A nanobody and its variants against a YgjP-like metallopeptidase

The target was a YgjP-like metallopeptidase domain-containing protein from the Parcubacteria group.

Target sequence: MEQSARALEKIMGGYTLRVSARARTMRLAVYPDARVVVTTPRLFGQGAIERFVAKHSSWIQRHVEKAHTRTALRVPRGSIPRLKQRALALASARCEHFSRIYGLSYNKITIRAQKTRWGSCSRNGDLSFNYKIAALSQPLAEYIIVHELCHLREMNHSQRFWDLVARTIPAYQKARTELRSVAIFFD

Starting nanobody, numbered sequentially rather than by an antibody scheme: EVQLVESGGGVVQPGRSLRLSCAASGFEISSYDMHWVRQAPGKGLEWIGNINKAGNTDYNPSLKSLVTISRDDSTNTLYLQMNSLRAEDTAIYYCARVTINVRRGVIDMYWGKGTLVTVSS

Predicted complex (target, then binder):
């Protein structure tokens, strides 16, 4: 039987095998939803793949267990433009709402695709938010928005800053903890 | 840029020994789990063995009496010693580096272009 270089995914015992068209890298990945996927550019013998998986079994188990303790948010790759549009609408509406409550003024809102940050506030009052806020629950998104708004008055994460956040988000500690456990990934 | 360049292949007679080399650049081989794998004509990749950061080796049980893996940290070179070569040992031989990224939840195995060993009388 002839196998294509782009053969379909195969379900194996404890992992999914994917053959890709090109690369000199075999990759074992544990996703935030606990899926274990082995991607390889060429057909390995079954024994070689099983040995590689077995050699790293403790590492795999730890990451699968970690994934089970997290909230995984799956984002379809084709939904990014819609997420950016929704993120801008959400940030605009909530910034307008909370800025009136706090008596704060901001310059502009920008939606960004940063990998490591949910938002930022410049000294000029420019607010930036990651488009992924549109994939969060509204309480978590609102916490991020209020957090950056409060930086218009308190630049540091002082007690004054947290007191300010608490005026509208009294459960901000819960939100901080939940955000640490959120893993957003693309499919 | 990470590179692995295998050398030392060629035509050898059955029963002879051969030593393969893998010159690494762009990283220190002593900092990674390093492997040898091979692919015989018409077959999938077969794992030969590895040497970990501490210098401990592990081998494919079917091959372990015939092969030895070592490394020279001063020349950044990985070695495969093969003894009592048989026709079935004809293959392309590859060295490989394993990289673990804990934050991304990813383990990568990267290998070179390989060196051909032909065991023939």
């Amino acid at each position: 039987m002839e196998q294509s270089a782009r053969a379909l995914e195969k379900i194996m015992g404890g992992y999914t095998l994917r053959v890709s068209a090109r690369a000199r890298t075999m990759r074992l990945a544990v996703y935030p939803d606990a899926r274990v996927v082995v991607t390889t550019p060429r057909l390995f013998g079954q024994g070689a793949i099983e040995r590689f998986v077995a050699k790293h079994s403790s590492w795999i188990q730890r990451h699968v267990e970690k994934a089970h303790t997290r909230t995984a948010l799956r984002v379809p790759r084709g939904s990014i433009p819609r997420l950016k549009q929704r993120a801008l609408a959400l940030a605009s509406a909530r910034c307008e709402h909370f800025s009136r409550i706090y008596g704060l003024s901001y310059n502009k809102i920008t939606i960004r695709a940063q990998k490591t940050r949910w938002g930022s506030c410049s000294r000029n009052g420019d607010l930036s938010f990651n488009y992924k806020i549109a994939a969060l629950s509204q309480p978590l998104a609102e916490y991020i928005i209020v957090h950056e708004l409060c930086h218009l008055r308190e630049m540091n994460h002082s007690q004054r800053f947290w007191d300010l956040v608490a005026r509208t988000i009294p459960a901000y500690q819960k939100a901080r903890t939940e955000l640490r456990s959120v893993a957003i990934f693309f499919d | 840029e990470v590179q692995l360049v295998e050398s030392g292949g060629g035509v050898v007679q059955p029963g002879r020994s051969l030593r393969l080399s893998c010159a690494a650049s762009g990283f220190e081989i002593s900092s990674y789990d390093m492997h040898w794998v091979r692919q015989a004509p018409g077959k999938g990749l077969e794992w030969i063995g590895n040497i970990n950061k501490a210098g401990n080796t592990d081998y494919n049980p079917s091959l372990k009496s015939l092969v030895t893996i070592s490394r020279d940290d001063s020349t950044n070179t990985l070695y495969l010693q093969m003894n009592s070569l048989r026709a079935e040992d004809t293959a392309i031989y590859y060295c490989a580096r394993v990289t673990i990224n804990v934050r991304r939840g990813v383990i990568d195995m990267y290998w070179g272009k390989g060196t051909l060993v032909t065991v023939s009388s």

All structures and effects on binding described here were computed, not measured.

Relative to the starting design, Asp108Asn seemed, in the prediction, to strongly disfavor complex formation. Asp108, in the binder's CDR3 loop, had lain against target Arg27 and formed a salt bridge with it. Asparagine has nearly the same shape but no charge, so losing that attraction was the likely reason the mutant could not be placed reliably. The starting design remained the parent, the best design so far and the basis for the next mutant.

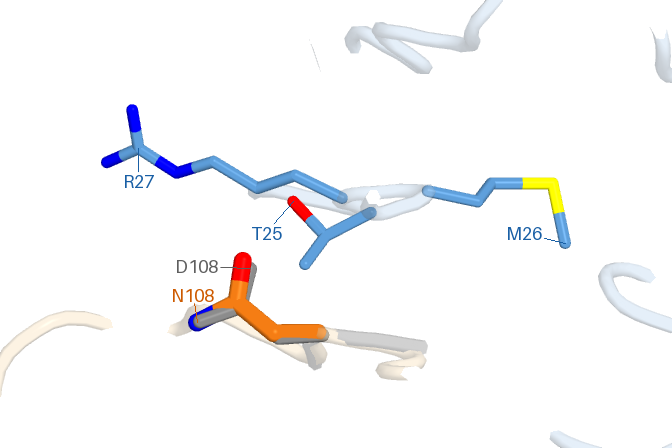
Binder swap Asp108Asn, with the old side chain gray, the new one orange, and target Thr25, Met26 and Arg27 blue. The close-ups each come from a single predicted structure, whose polar contacts are dashed; a bond that most other predictions lack is treated as absent in the text.

The binder was next altered by Asn50Asp in CDR2 and Met109Ile in CDR3, and its predicted grip loosened greatly. Asn50 had only grazed target Lys55, whereas Met109 had paired its backbone with target Met26 and nestled against Met26 and Phe52. Branched isoleucine may have fitted poorly where flexible methionine had lain, although the two swaps were not separated.

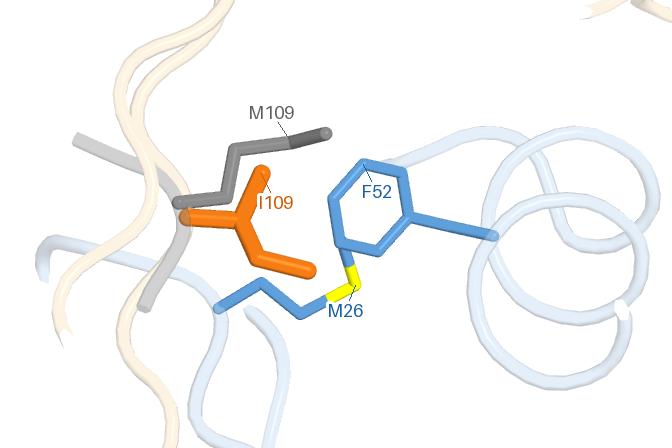
Binder swap Met109Ile beside target Met26 and Phe52.

Per the model, binding after Gly105Ile in CDR3 moved upward from the parent's level. Glycine had offered only a backbone hydrogen bond to target Val30. Isoleucine kept that bond and added packing against Trp59 and His63 on a target helix, while binder Ile107 gained a contact with target Leu28. Covering those rings with a nonpolar side chain plausibly explained the gain. This mutant became the parent.

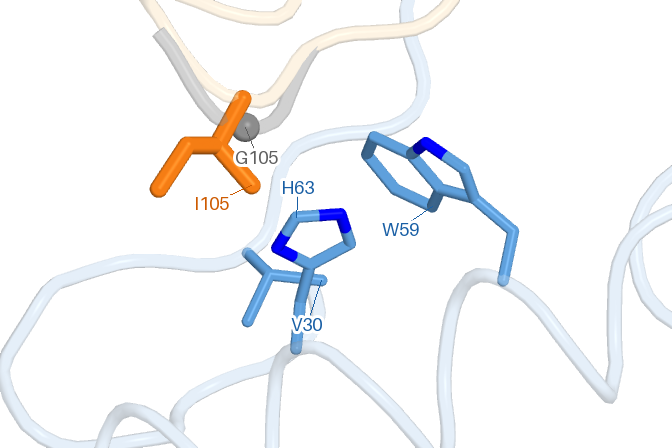
Binder swap Gly105Ile with target Val30, Trp59 and His63.

The mutant carrying Ile105Asp and Met109Ala was predicted to bind far less avidly than the new parent. Aspartate put a charge where isoleucine had covered target Trp59 and His63, and alanine removed most of the side chain that had reached target Met26 and Phe52. Either loss of nonpolar surface from CDR3 could have been responsible.

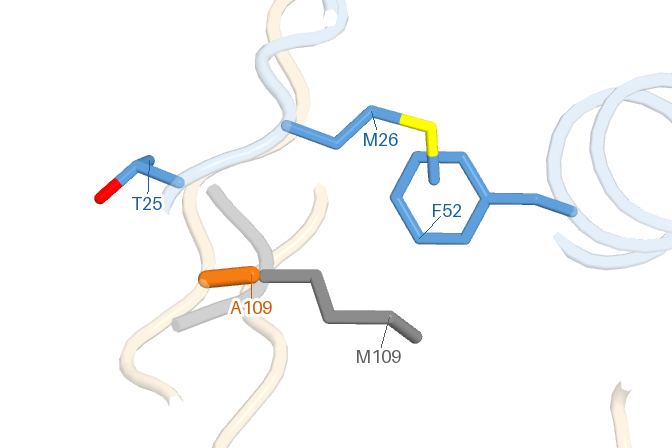
Binder swap Met109Ala, laid onto the parent's pose, with target Thr25, Met26 and Phe52.

Compared with the parent, Asp33Tyr in CDR1 together with Val106Met in CDR3 appeared to weigh heavily against the modelled complex. Asp33 had just brushed target Lys55, and Val106 had rested on Arg27 and Ala29 of a target strand. Both replacements were larger and may have crowded the interface, but no dependable structure emerged to show this.

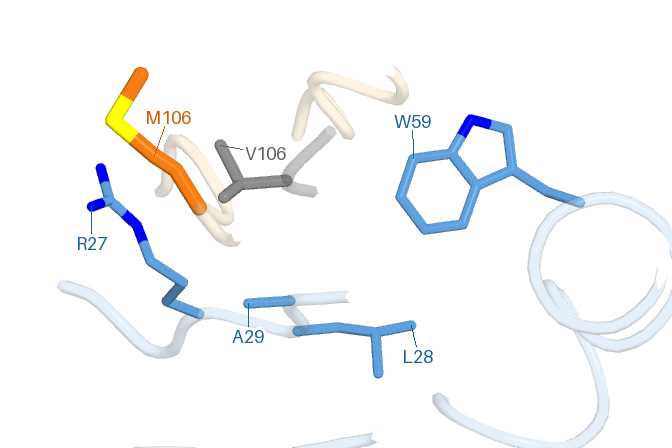
Binder swap Val106Met, laid onto the parent's pose, near target Arg27, Leu28, Ala29 and Trp59.

Asp58Met and Tyr59Gln changed two neighbours in the binder's CDR2, and its computed hold became much weaker. Both had faced target Arg51, Asp58 through a salt bridge and Tyr59 through a marginal contact. Methionine cannot pair with a positive charge, making the lost bridge a reasonable suspect, though neither swap was tried alone.

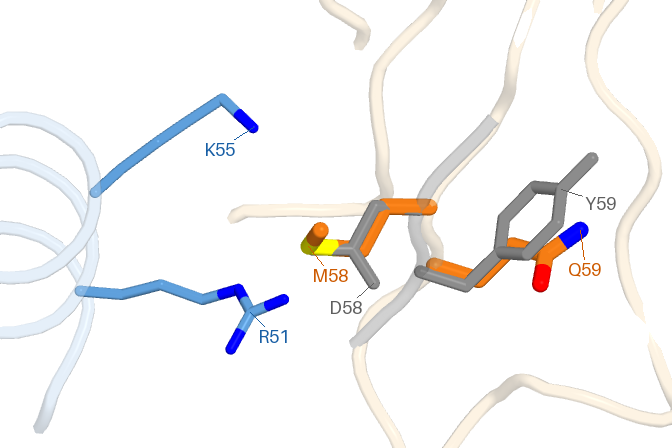
Binder swaps Asp58Met and Tyr59Gln, laid onto the parent's pose, with target Arg51 and Lys55.

After Ile100Val and Ile107Leu, both in CDR3, predicted binding fell far below the parent's. Ile100 had leaned on target Trp59. Ile107 had made a backbone hydrogen bond with target Leu28 and sat among Leu28, Phe52, His56 and Trp59. Both swaps preserved nonpolar character, one removing a methyl group and the other moving a branch, which suggested that exact shape mattered in this region.

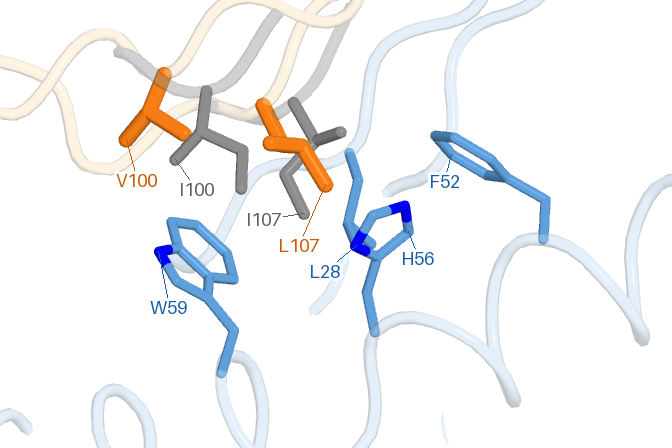
Binder swaps Ile107Leu and Ile100Val among target Leu28, Phe52, His56 and Trp59.

The Ile107Tyr mutant was expected to bind much less avidly than the parent. This single swap put a broad ring with a polar hydroxyl where isoleucine had fitted between target Leu28 on the strand and Phe52, His56 and Trp59 on the helix. The pocket probably could not accommodate it.

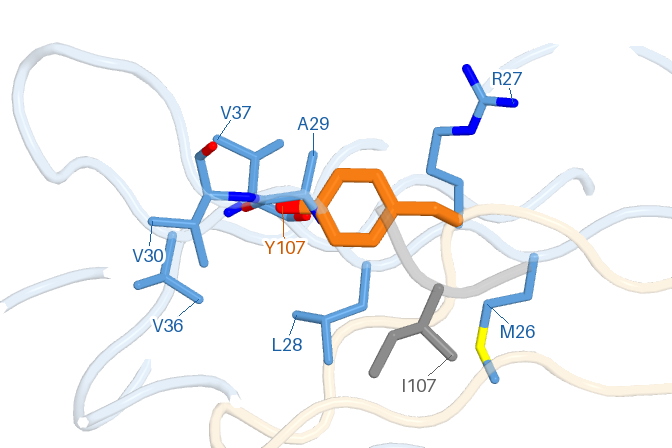
Binder swap Ile107Tyr, laid onto the parent's pose, with target Met26 through Val30, Val36 and Val37.

Set against the parent, Ile107Ala seemed to make the predicted complex far less favorable. Alanine could in principle keep the backbone bond to target Leu28, but its methyl group would leave the space beside target Phe52, His56 and Trp59 largely empty. Together with the tyrosine result, this implied a pocket that needed filling but tolerated little extra bulk.

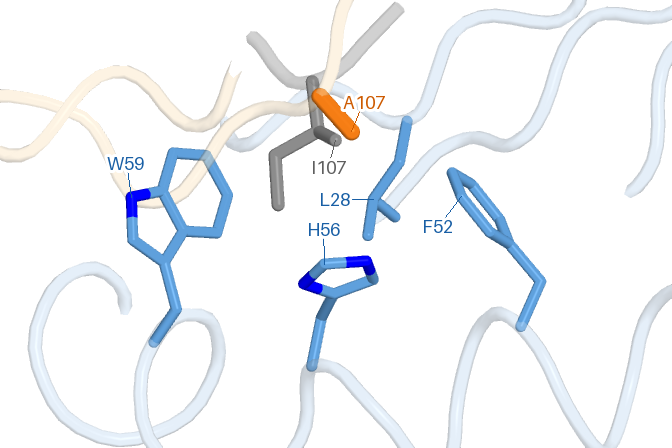
Binder swap Ile107Ala, laid onto the parent's pose, among target Leu28, Phe52, His56 and Trp59.

The binder then received Ala54Ser in CDR2 and Met109Ala in CDR3, and its modelled grip slackened sharply. Ala54 had made no consistent contact with the target, so suspicion fell more naturally on the loss of methionine's packing against target Met26 and Phe52. That remained an inference, since Met109 was never changed by itself.

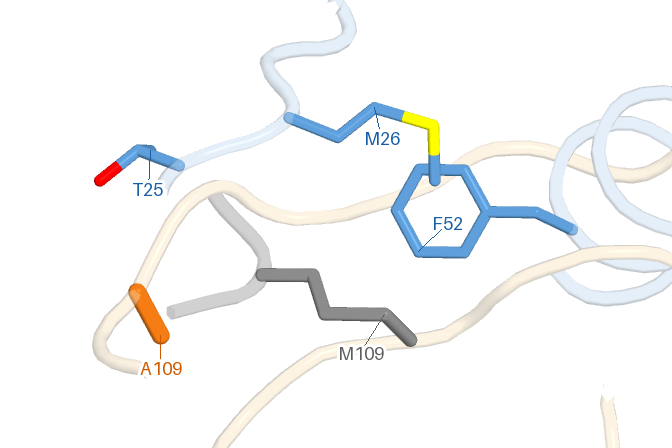
Binder swap Met109Ala, overlaid on the parent's pose, beside target Thr25, Met26 and Phe52.

Asp108Asn was tried again, now in the parent carrying Ile105, and computed binding moved steeply downward. As before, the neutral amide could not replace aspartate's salt bridge to target Arg27. The added packing at binder position 105 apparently did not make this charge dispensable.

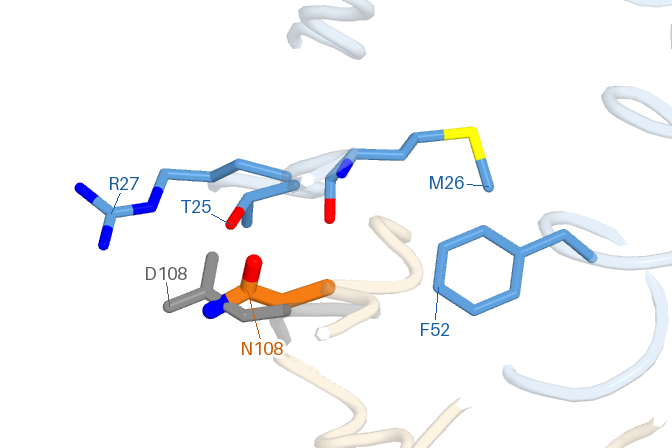
Binder swap Asp108Asn, laid onto the parent's pose, with target Thr25, Met26, Arg27 and Phe52.

The CDR3 mutant with Val98Pro and Ile105Val was predicted to bind far less well than the parent. Val98 had only skimmed target Phe52 and His56, but proline restricts the backbone and might have redirected the loop. Valine at binder position 105 would also reach less far toward target Trp59 and His63. Without a reliable bound structure, neither explanation could be preferred.

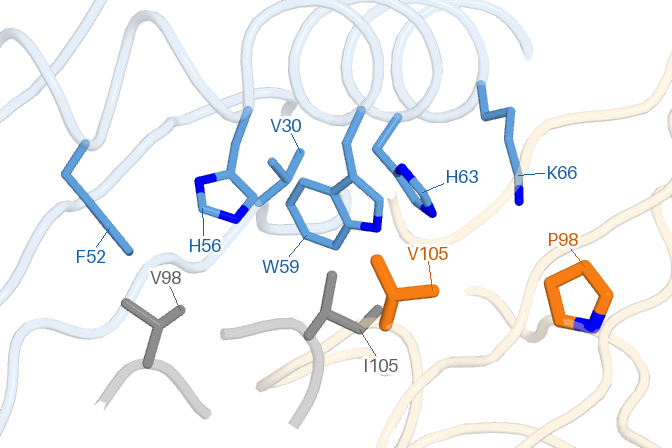
Binder swaps Ile105Val and Val98Pro with target Val30, Phe52, His56, Trp59, His63 and Lys66.

Relative to the parent, Ile107Tyr with Tyr110Asp seemed to strongly disfavor binding in the model. Tyr110, in CDR3, had made only glancing contact with target Thr25. Tyrosine at binder position 107 had already been poorly tolerated alone, presumably by overfilling the pocket beside target Phe52 and Trp59, so this pair revealed little about Asp110.

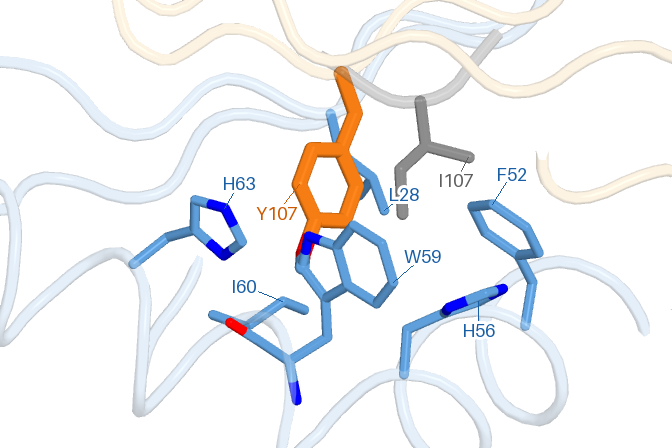
Binder swap Ile107Tyr with target Leu28, Phe52, His56, Trp59, Ile60 and His63.

Val106Tyr and Ile107Leu altered adjacent CDR3 residues, and the predicted grip became much looser. Tyrosine may have been too bulky for valine's place against target Arg27 and Ala29, or leucine may have mismatched the pocket lined by target Leu28, Phe52, His56 and Trp59. Both mutants containing Leu107 fared badly, but each carried a second swap.

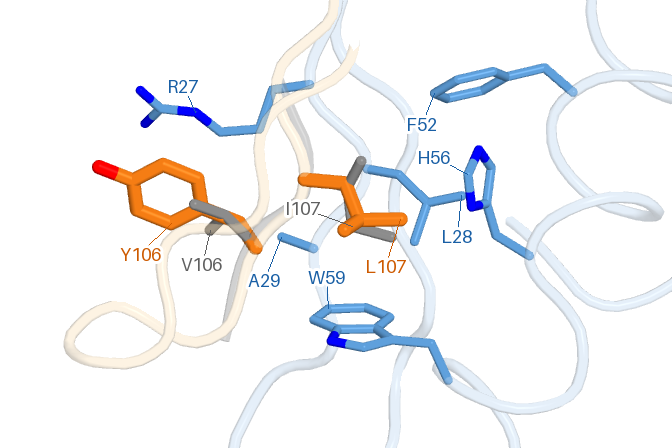
Binder swaps Ile107Leu and Val106Tyr with target Arg27, Leu28, Ala29, Phe52, His56 and Trp59.

According to the model, binding after Val106Asn and Tyr110Phe dropped far below the parent's. Asparagine replaced the nonpolar surface that had met target Arg27 and Ala29 with a polar amide, while phenylalanine removed a hydroxyl from a residue scarcely touching target Thr25. The first change looked more disruptive, though the pairing left that unproven.

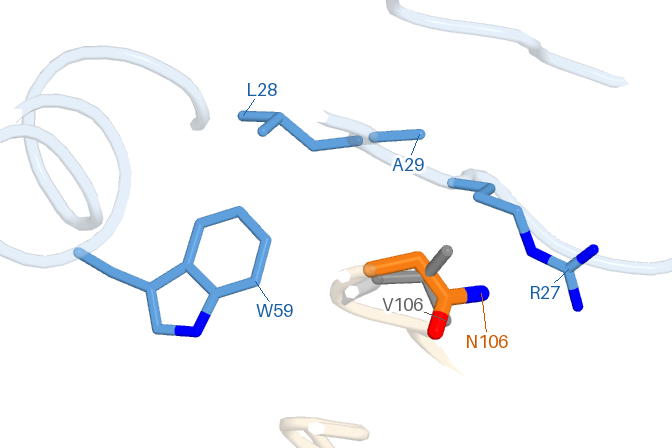
Binder swap Val106Asn near target Arg27, Leu28, Ala29 and Trp59.

The mutant with Glu28Thr in CDR1 and Val102Asp in CDR3 was predicted to bind far more avidly than the parent. Val102 had hydrogen-bonded to target His63 through its backbone in the starting design, but had no lasting contact in the parent. Asp102 formed hydrogen bonds to target Trp59 and His63, whose ring NH groups can donate to a carboxylate. Binder position 28 made no steady contact before or after, so the new bonds were the likelier cause, although neither swap was isolated. Elsewhere, binder Gln39 lost a hydrogen bond to target Arg42, and binder Ile107 lost its packing against target Leu28. Both swaps were carried into the new parent.

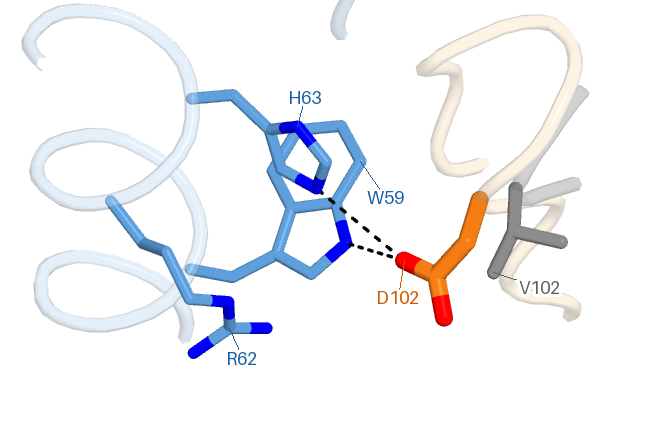
Binder swap Val102Asp with target Trp59, Arg62 and His63.

Against this parent, Arg104Trp with Ile105Leu in CDR3 seemed to leave predicted complex formation about unchanged. Arg104 had sat near the like charge of target Arg27. Tryptophan instead lay against target Lys115, Thr116, Arg117 and Trp118 and hydrogen-bonded to the Thr116 backbone. Binder Leu105 kept the backbone bond to target Val30 and the packing on Val30 and His63, but lost contact with Trp59. A gain and a loss may have cancelled, or both swaps may have mattered little. The parent was retained.

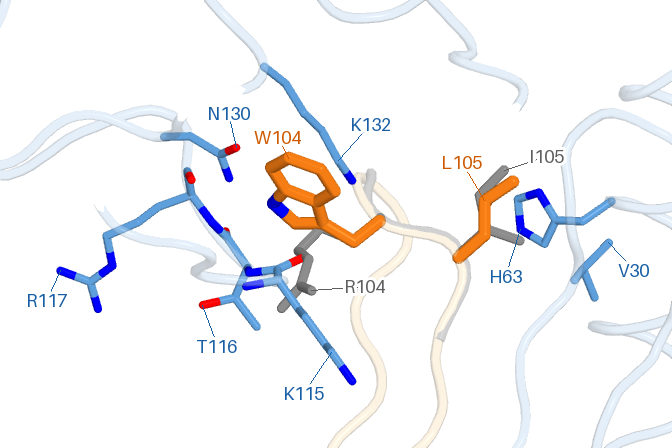
Binder swaps Ile105Leu and Arg104Trp, with the parent laid onto the new pose, near target Val30, His63, Lys115, Thr116 and Arg117.

The best design overall carried Glu28Thr, Val102Asp and Gly105Ile. Its interface was modelled with confidence, and its predicted binding was far better than that of the starting design.

Final sequence: EVQLVESGGGVVQPGRSLRLSCAASGFTISSYDMHWVRQAPGKGLEWIGNINKAGNTDYNPSLKSLVTISRDDSTNTLYLQMNSLRAEDTAIYYCARVTINDRRIVIDMYWGKGTLVTVSS

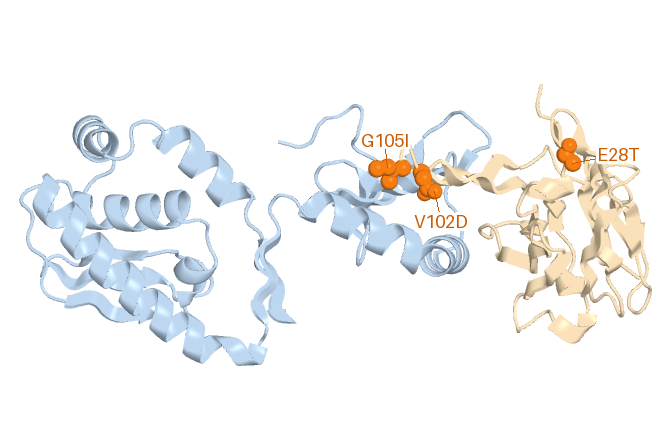
The whole final complex, with the target pale blue, the binder pale orange, and side chains that differ from the start as orange spheres.

The predictions favored a CDR3 that ran alongside the target's strand, with binder positions 105, 107 and 109 making backbone hydrogen bonds to target Val30, Leu28 and Met26. In the final design, binder Trp111 extended this pairing to target Arg24, which binder Tyr110 also hydrogen-bonded. Around the loop, binder His35, Leu45 and Trp47 rested on target Lys55, Phe44 and Arg51, respectively, though these three were never varied.

The clearest side-chain preferences came from single swaps: isoleucine at binder position 107 to fill the pocket between strand and helix, aspartate at 108 to pair with target Arg27, and isoleucine over glycine at 105 to cover target Trp59 and His63. Leucine at 105 was tolerated alongside Trp104. Paired swaps pointed more tentatively to aspartate at binder position 102 for hydrogen bonds to those same rings, compact nonpolar valine at 106, methionine at 109, and aspartate at 58 facing target Arg51. The predictions argued against removing either salt bridge, shrinking or enlarging Ile107, and trading the loop's well-fitted nonpolar side chains for polar or much smaller ones.